# A nanobody against the Vibrio hydrogen peroxide-inducible genes activator

## The starting interface

The starting design was a 117-residue nanobody directed at the hydrogen peroxide-inducible genes activator from Vibrio, possibly a single domain of that protein. All structures and effects on binding described here were computed, and however plausible, none was measured.

Target: MLPVLKQEYPDSNIDIVEEQSHVLVEMVHSGEIDTAVLAMPYPCDGLLTLEFWQEDFYWIALDGEANTKQTEITSQQLQETNLMLLKDGHCLKDHILDACRFSDDTNNQEYRATSLNTLIQMVMSGLGTTLVPEMAIKQLVTHYPVLSAIHLNEPSPHRRIALAFRPNYVDITTLQLLAKISKQSLMEH

Starting nanobody: QVQLVESGGGLVQPGGSLRLSCAASRSIANFQHMGWYRQAPGKERESVASHSYIDFTNYADSVKGRFTISRDNAKNTVYLQMNSLKPEDTAVYYCTTRERGEEEYSWGQGTQVTVSS

Structure prediction before any mutation:
């Protein structure tokens, strides 16, 4: 994304900060950053959002697990797997629960992993299976050919990506441009 | 919604090959998900092959190694190459796609594939 922005708009000045969603929301509120890229829905009371991307989830398991021999997996079939989710408060967990129409009190095992990378290492170790966003699949299957990725057969899109910003932010045109460039960069991959 | 037209079905002997085409009315470069389904008489429709926008492909185990999904963005066409066909592959084959930003999938009307001697 950033190289495309510099190529098309060489005078732009963009600083990037990586943080957990709740920290980014606080930073947008305080004015420390102009906008945040968030996966929606996410609690960001008092902010506006501009959606620019949608994705589906894919089920990740070691090749040879039950249900890896099909193109789709349903939420009902996932209940038969050792599905690992991120710990409470991570927005990816909430989006998975919504997409699968699970309640937070389902029989899913919750390991205390705080990142998707840690969940993938746990899958590689045989501890269970997980769900990942579509944009992560190409890197995962390239680096870990023993993994299978199976599309989640639930109503789409499973995940939405948006820019969050203050309602009084004066340069909406710049945000719309950023969203467009981000979308174009994602489409090229 | 985008219009999808399948073609390339027909009668073929066991061990033969067919190539199905799915012509789209709009650019397939913007498709989030593409796939082929089939439905044999008296059976439920089943997914046969899928293709994501990142060119990740998956196949049902019953066709893996024999069928290949592909796309040609310049022709706005999704393909299903079917080799080593068996009588069990006899079905109506449906193309399905979902454009980025859309909630619903589009479906073609289907093309008949019959494998018999």
């Amino acid at each position: 994304m950033l190289p495309v922005l510099k190529q098309e708009y060489p005078d732009s000045n963009i600083d990037i900060v990586e943080e957990q969603s709740h920290v980014l929301v606080e930073m947008v509120h305080s004015g420390e950053i102009d906008t945040a890229v968030l996966a929606m829905p996410y609690p960001c009371d008092g902010l506006l959002t501009l959606e620019f991307w949608q994705e589906d989830f894919y089920w990740i398991a070691l090749d040879g697990e039950a249900n890896t021999k099909q193109t789709e997996i349903t939420s009902q079939q996932l209940q038969e797997t050792n599905l690992m989710l991120l710990k409470d408060g991570h927005c990816l967990k909430d989006h998975i629960l919504d997409a699968c129409r699970f309640s937070d009190d389902t029989n899913n095992q919750e390991y205390r992993a705080t990142s998707l990378n840690t969940l993938i290492q746990m899958v590689m170790s045989g501890l269970g299976t997980t769900l990942v966003p579509e944009m992560a699949i190409k890197q995962l299957v390239t680096h870990y050919p023993v993994l299978s990725a199976i599309h989640l057969n639930e109503p789409s899109p499973h995940r939405r990506i948006a820019l969050a910003f203050r309602p009084n932010y004066v340069d909406i045109t710049t945000l719309q441009l950023l969203a467009k460039i981000s979308k174009q960069s994602l489409m090229e991959h | 919604q985008v219009q999808l037209v399948e073609s390339g079905g027909g009668l073929v002997q066991p061990g033969g090959s067919l190539r199905l085409s799915c012509a789209a009315s709009r650019s397939i470069a913007n498709f989030q998900h593409m796939g082929w389904y089939r439905q044999a008489p008296g059976k439920e429709r089943e997914s046969v092959a899928s293709h994501s926008y990142i060119d990740f492909t998956n196949y049902a185990d019953s066709v893996k190694g024999r069928f290949t999904i592909s796309r040609d963005n310049a022709k706005n066409t999704v393909y299903l190459q079917m080799n080593s066909l068996k009588p069990e592959d006899t079905a109506v084959y449906y193309c399905t796609t979902r454009e980025r930003g859309e909630e619903e999938y589009s479906w073609g009307q289907g093309t008949q594939v019959t494998v018999s001697s």

Residues are numbered sequentially along each chain, without an antibody numbering scheme.

In CDR2, binder Y53 lay against target W53 and E134, binder I54 against the helical target residues I137 and K138, and binder F56 against target Y58, I137, V141 and A149. Binder N58 hydrogen-bonded to the backbone of target A149, while framework residues S47 and D61 held target T71 and K69. From CDR1, Q32 reached target Q54 and E134. In CDR3, R98 and E103 formed salt bridges with target D56 and R160, respectively.

## The CDR loops across the binding face

Y53→F/R98→E/R100→Y was predicted to impair binding severely. No reliable pose emerged. Binder Y53 and R100 had both rested on target W53, and R98 had paired with target D56. Putting a glutamate opposite that aspartate probably turned attraction into repulsion, although the mutations were not separated.

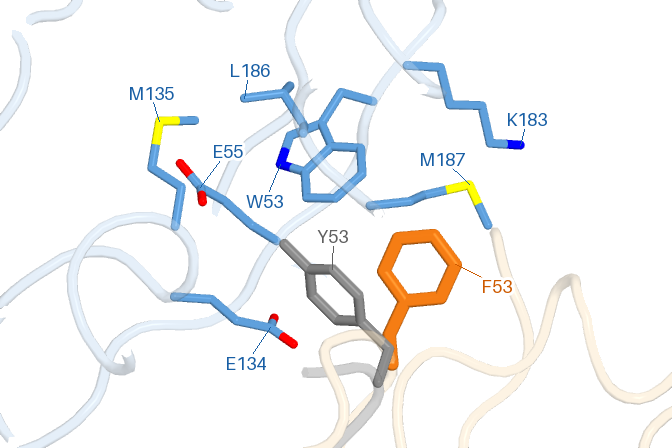
Y53→F near target W53 and E134, with the old side chain gray, the new one orange and target residues blue. These views use one predicted model apiece and draw its polar contacts as dashes; a bond that most other predictions lack is treated as absent in the text.

Q32→S/I54→T/N58→Y also brought a large predicted loss of binding. The complex could not be modelled with confidence. Serine may have been too short for the hydrogen bonds of binder Q32, threonine offered less nonpolar surface to target I137 and K138, and tyrosine replaced the small amide bonded to target A149.

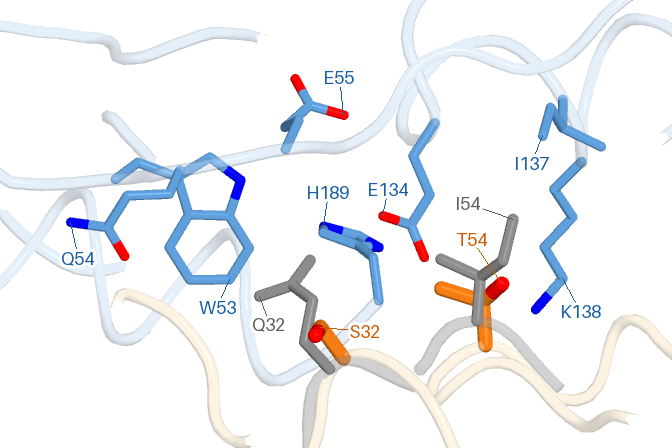
I54→T and Q32→S, laid onto the earlier design's pose, with target Q54, E134, I137 and K138.

With Y53→E/N58→M/Y105→A, predicted binding fell sharply. The nanobody's placement became uncertain. Glutamate put a negative charge where the binder's ring had met target E134, and methionine lacked the hydrogen-bonding amide of binder N58. Binder Y105 had only grazed the target.

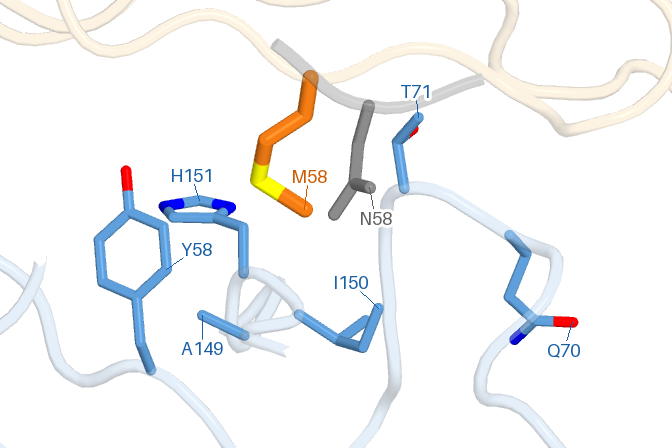
N58→M beside target T71 and A149.

N30→S/Y59→N/R98→D was predicted to impair binding greatly. It too gave no dependable complex. Binder N30 and Y59 had been marginal contacts, so the likeliest cause was the acid replacing R98 opposite target D56.

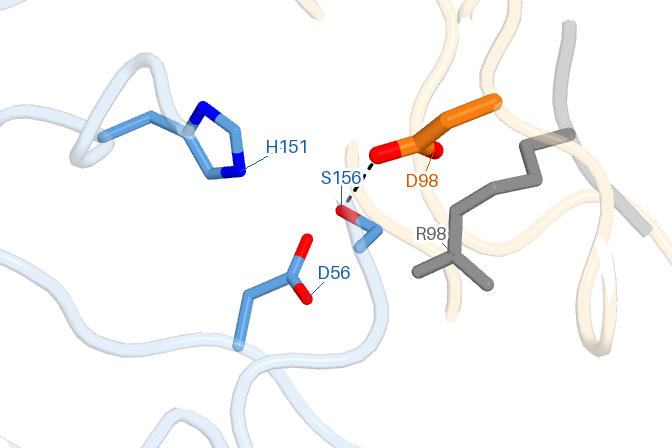
R98→D with target D56, H151 and S156.

## Around target A149 and W53

F56→Y, in CDR2, was predicted to improve binding. The ring stayed against target I137, V141 and A149, and although it no longer packed against target Y58, the residue gained a hydrogen bond to the A149 backbone. Tyrosine plausibly suited this spot because it could cover a nonpolar patch while offering a hydroxyl to the strand at its edge. This mutant became the running best.

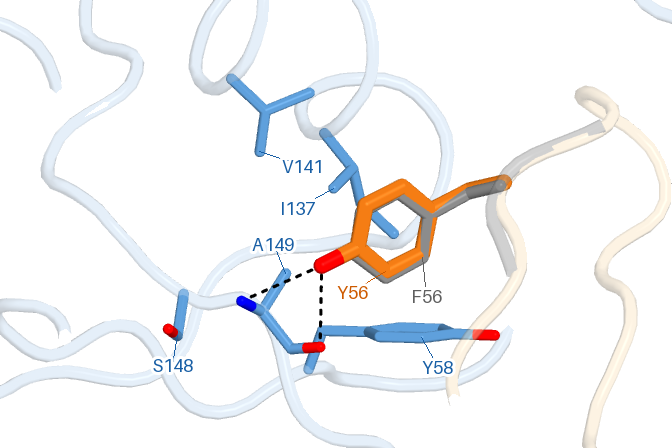
F56→Y among target Y58, I137, V141 and A149.

Adding S52→T/R100→Y impaired predicted binding. Locally, both residues gained contacts. Binder T52 pressed against target Y58 and E134, while binder Y100 bonded to the backbone of target F52 and W53 and extended its packing to Q54 and K183. CDR1, however, lost the bond from Q32 to target E134 and the contact of H33 with target H151. The larger side chains may have shifted the nanobody at that loop's expense, and neither was kept.

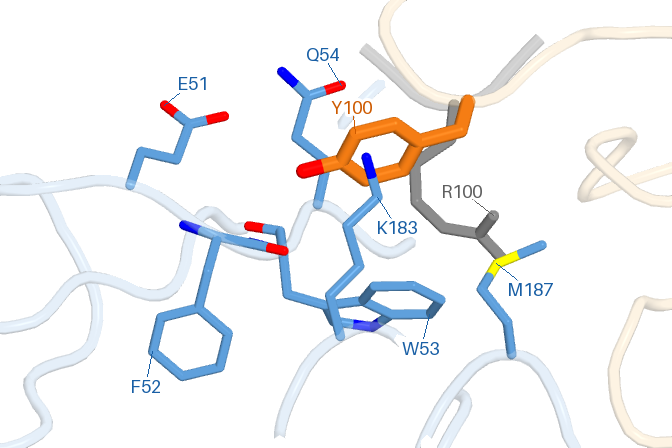
R100→Y with target F52, W53, Q54 and K183.

## CDR3 and the target stretch from F52 to D56

Against the running best, S50→Y/R98→F/E103→K was predicted to impair binding drastically. No trustworthy pose was found. Phenylalanine could not keep the salt bridge to target D56, and tyrosine added bulk where binder S50 had just brushed target T71. Binder E103 was by now only loosely in contact, but a lysine there may have been repelled by target R160.

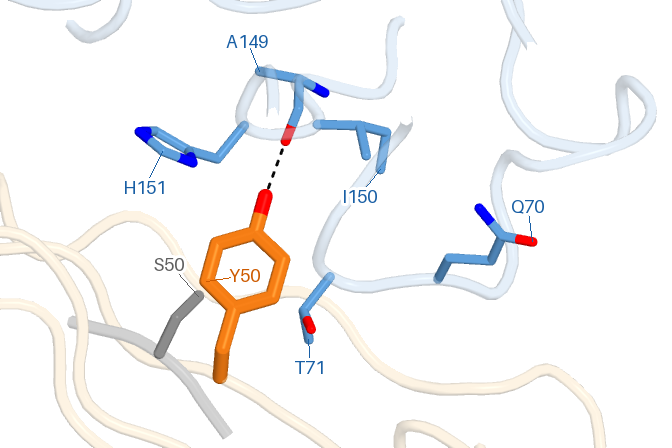
S50→Y near target Q70, T71 and H151.

R98→M alone weakened predicted binding. Methionine preserved the packing against target S156 but lost the salt bridge with D56, and binder Q32 let go of the target Q54 backbone. New contacts from binder N30, S50 and Y53 did not compensate. This suggested that the positive charge at position 98 mattered beyond the length of the side chain.

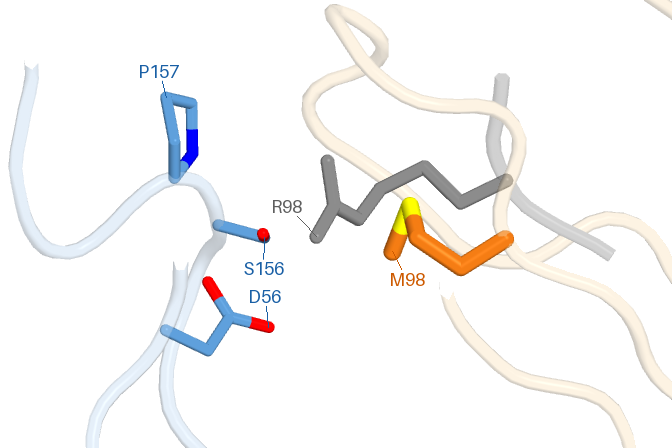
R98→M with target D56, S156 and P157.

G101→Y was likewise predicted to impair binding. The tyrosine kept glycine's backbone bond to target Q54, leaned on that residue and added a bond to the backbone of target F52. Elsewhere, binder Q32 lost its bond to target Q54, and binder I54 parted from target K138. As with tyrosine at position 100, a big ring on CDR3 may have made local contacts while disturbing the other loops.

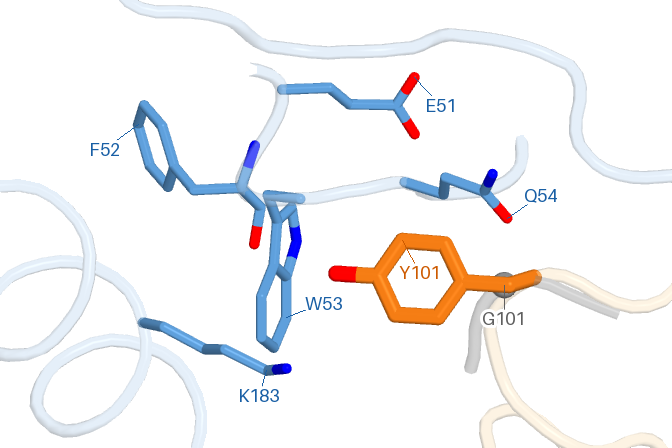
G101→Y beside target F52, W53 and Q54.

## CDR2 between the target's E134 helix and T71 loop

For S50→H/Y53→P/I54→P, the prediction was a severe impairment of binding. The pose could not be resolved. The mutations removed the binder's ring from target W53 and its isoleucine from target I137, K138 and H189. Consecutive prolines, which restrict the backbone and cannot donate hydrogen bonds, may also have distorted CDR2.

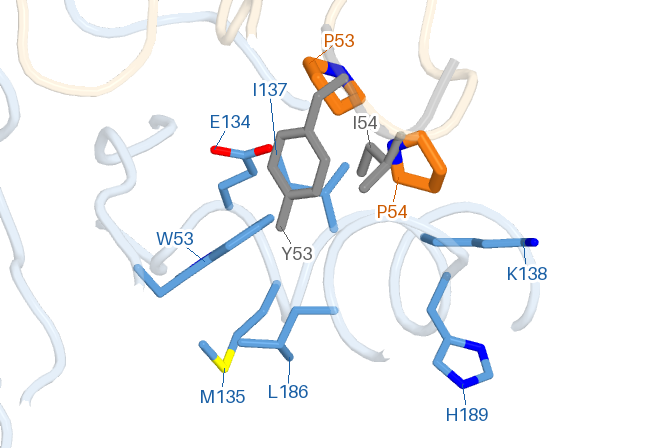
Y53→P and I54→P with target W53, E134, I137 and K138.

Y53→V/D55→Y/Y105→F was predicted to leave binding far weaker. Again the complex was uncertain. Binder D55 had no stable target contact and Y105 very little, which pointed toward the loss of the Y53 ring against target W53 and E134. An effect of D55→Y on the loop's shape remained possible.

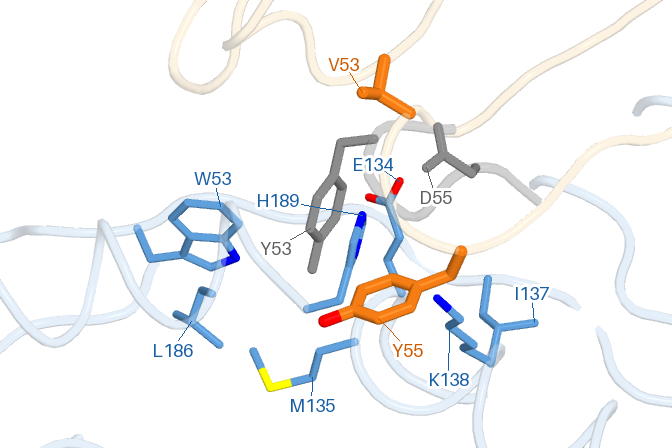
D55→Y and Y53→V, laid onto the earlier design's pose, near target W53, E134 and K138.

A large drop in predicted binding followed I54→E/Y59→R/E103→L. Here a pose was obtained, in which binder E54 made backbone hydrogen bonds with target E134 and K138 but lost isoleucine's packing. Binder S52 and Y53 also bonded to target E134, while binder N58 no longer packed against target T71. R59 and L103 hardly reached the target. Exchanging a nonpolar side chain for an acid near target E134 probably cost more than the new bonds returned.

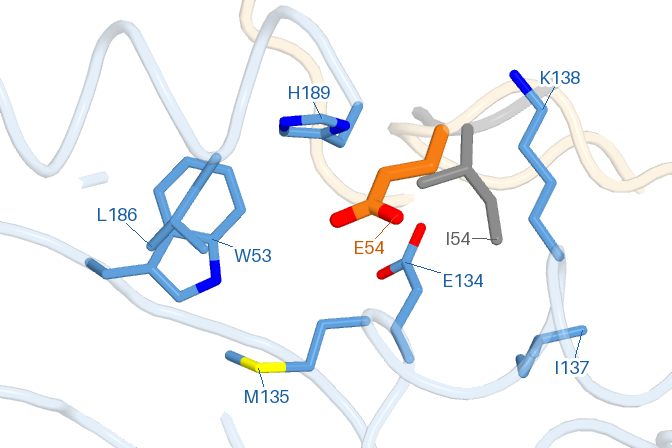
I54→E with target E134, I137, K138 and H189.

S50→N left predicted binding essentially unchanged. Asparagine reached the backbone of target T71 with a hydrogen bond that serine had not made, but binder Q32 lost its bond to target Q54. The gain and loss may have cancelled, and the running best kept its serine.

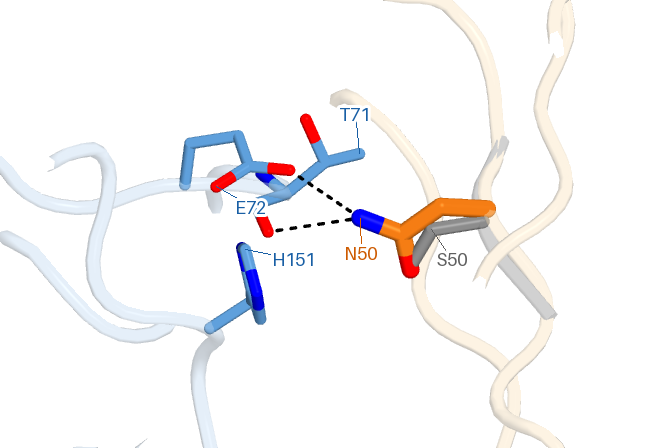
S50→N beside target T71, E72 and H151.

On its own, N58→Y was predicted to impair binding severely. No credible pose remained. Binder N58 had sat against target T71 while bonding to the A149 backbone, and a bulky ring probably could neither fit there nor reproduce that bond. This mutation could by itself have accounted for the earlier result with Q32→S/I54→T/N58→Y.

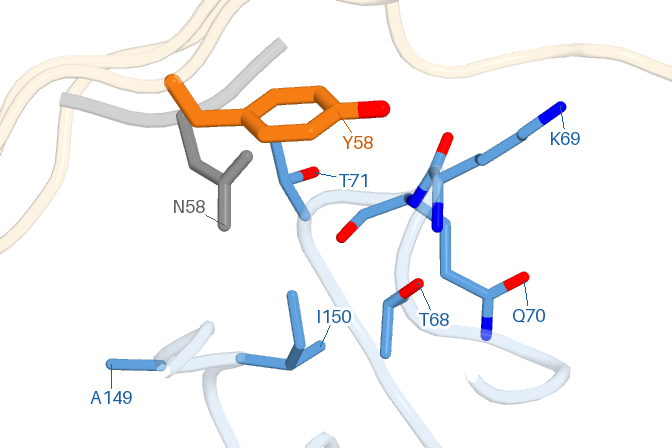
N58→Y near target Q70, T71 and A149.

I54→L/Y59→T was predicted to improve binding. Leucine packed against target W53 and E134, where isoleucine had favored I137, K138 and H189, and it made backbone bonds with E134 and K138. Glutamate had made those bonds too, so leucine's nonpolar packing may have been the difference. Binder T59 only skimmed target T71.

The wider interface shifted as well. Binder H33, S47 and S52 gained hydrogen bonds to target E72, the T71 backbone and E134, respectively. Binder Q32 lost its bond to target Q54, and binder Y53 and Y56 eased away from target E134 and V141. Neither mutation was tested alone, and both entered the running best.

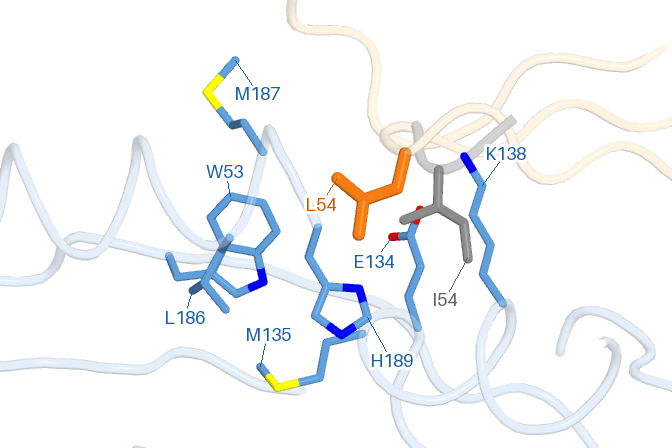
I54→L with target W53, E134, K138 and M187.

## The CDR3 tip and the target's S156 loop

On that background, G101→S/E102→G/E103→D improved predicted binding further. Binder S101 gave up glycine's bond to target Q54, and G102 remained peripheral. Binder D103 formed a backbone-to-backbone bond with target S156, replacing glutamate's packing against P155. Binder Y105 gained a bond to the target E154 backbone and binder Y56 returned to target V141, while R98 lost a hydrogen bond to target S156. A flexible glycine and a shorter acid may have let CDR3 settle along the target loop, though no single mutation could be credited. All three were kept.

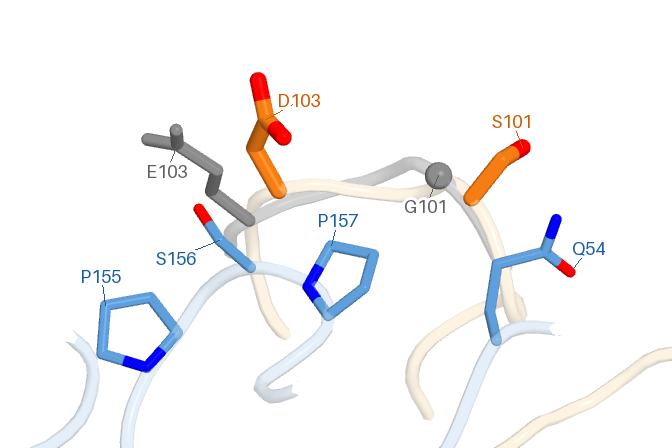
E103→D and G101→S with target Q54, P155, S156 and P157.

## The resulting complex

The best design overall carried I54→L/F56→Y/Y59→T/G101→S/E102→G/E103→D. It was predicted to bind far better than the starting nanobody, with a confidently modelled interface.

Final nanobody: QVQLVESGGGLVQPGGSLRLSCAASRSIANFQHMGWYRQAPGKERESVASHSYLDYTNTADSVKGRFTISRDNAKNTVYLQMNSLKPEDTAVYYCTTRERSGDEYSWGQGTQVTVSS

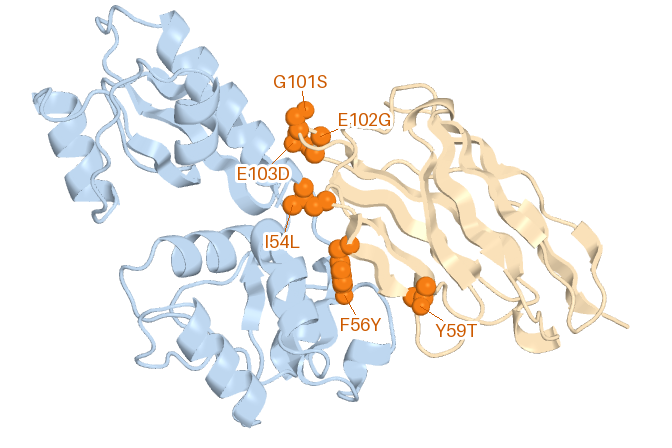
The whole final complex, with the target pale blue, the binder pale orange and side chains that differ from the start as orange spheres.

## What the target wants from a binder

The predictions favored a CDR2 that combined nonpolar packing with hydrogen bonds to the target's backbone. That meant tyrosine at binder position 56, over target I137, V141 and A149, and a compact asparagine at 58, between target T71 and A149. Leucine at 54 and tyrosine at 53 covered target W53 and M187, although the evidence for both came from combined mutations.

In CDR3, the predictions favored arginine at 98 opposite target D56, and small residues at 101 to 103, with the backbone bonded to target S156. Binder Q32 and S52 held target E134, H33 and Y105 lay against target H151, and framework Y37, S47 and D61 engaged the target stretch from K69 to E72.

The predictions argued against a bulky ring at binder 58 or 101 and against losing the charge at 98. Less directly, they disfavored tyrosine at 100, acids facing target D56 or E134, and prolines in CDR2. Extra local contacts did not improve predicted binding by themselves, particularly when CDR1 lost contacts and the other loops gained little in return.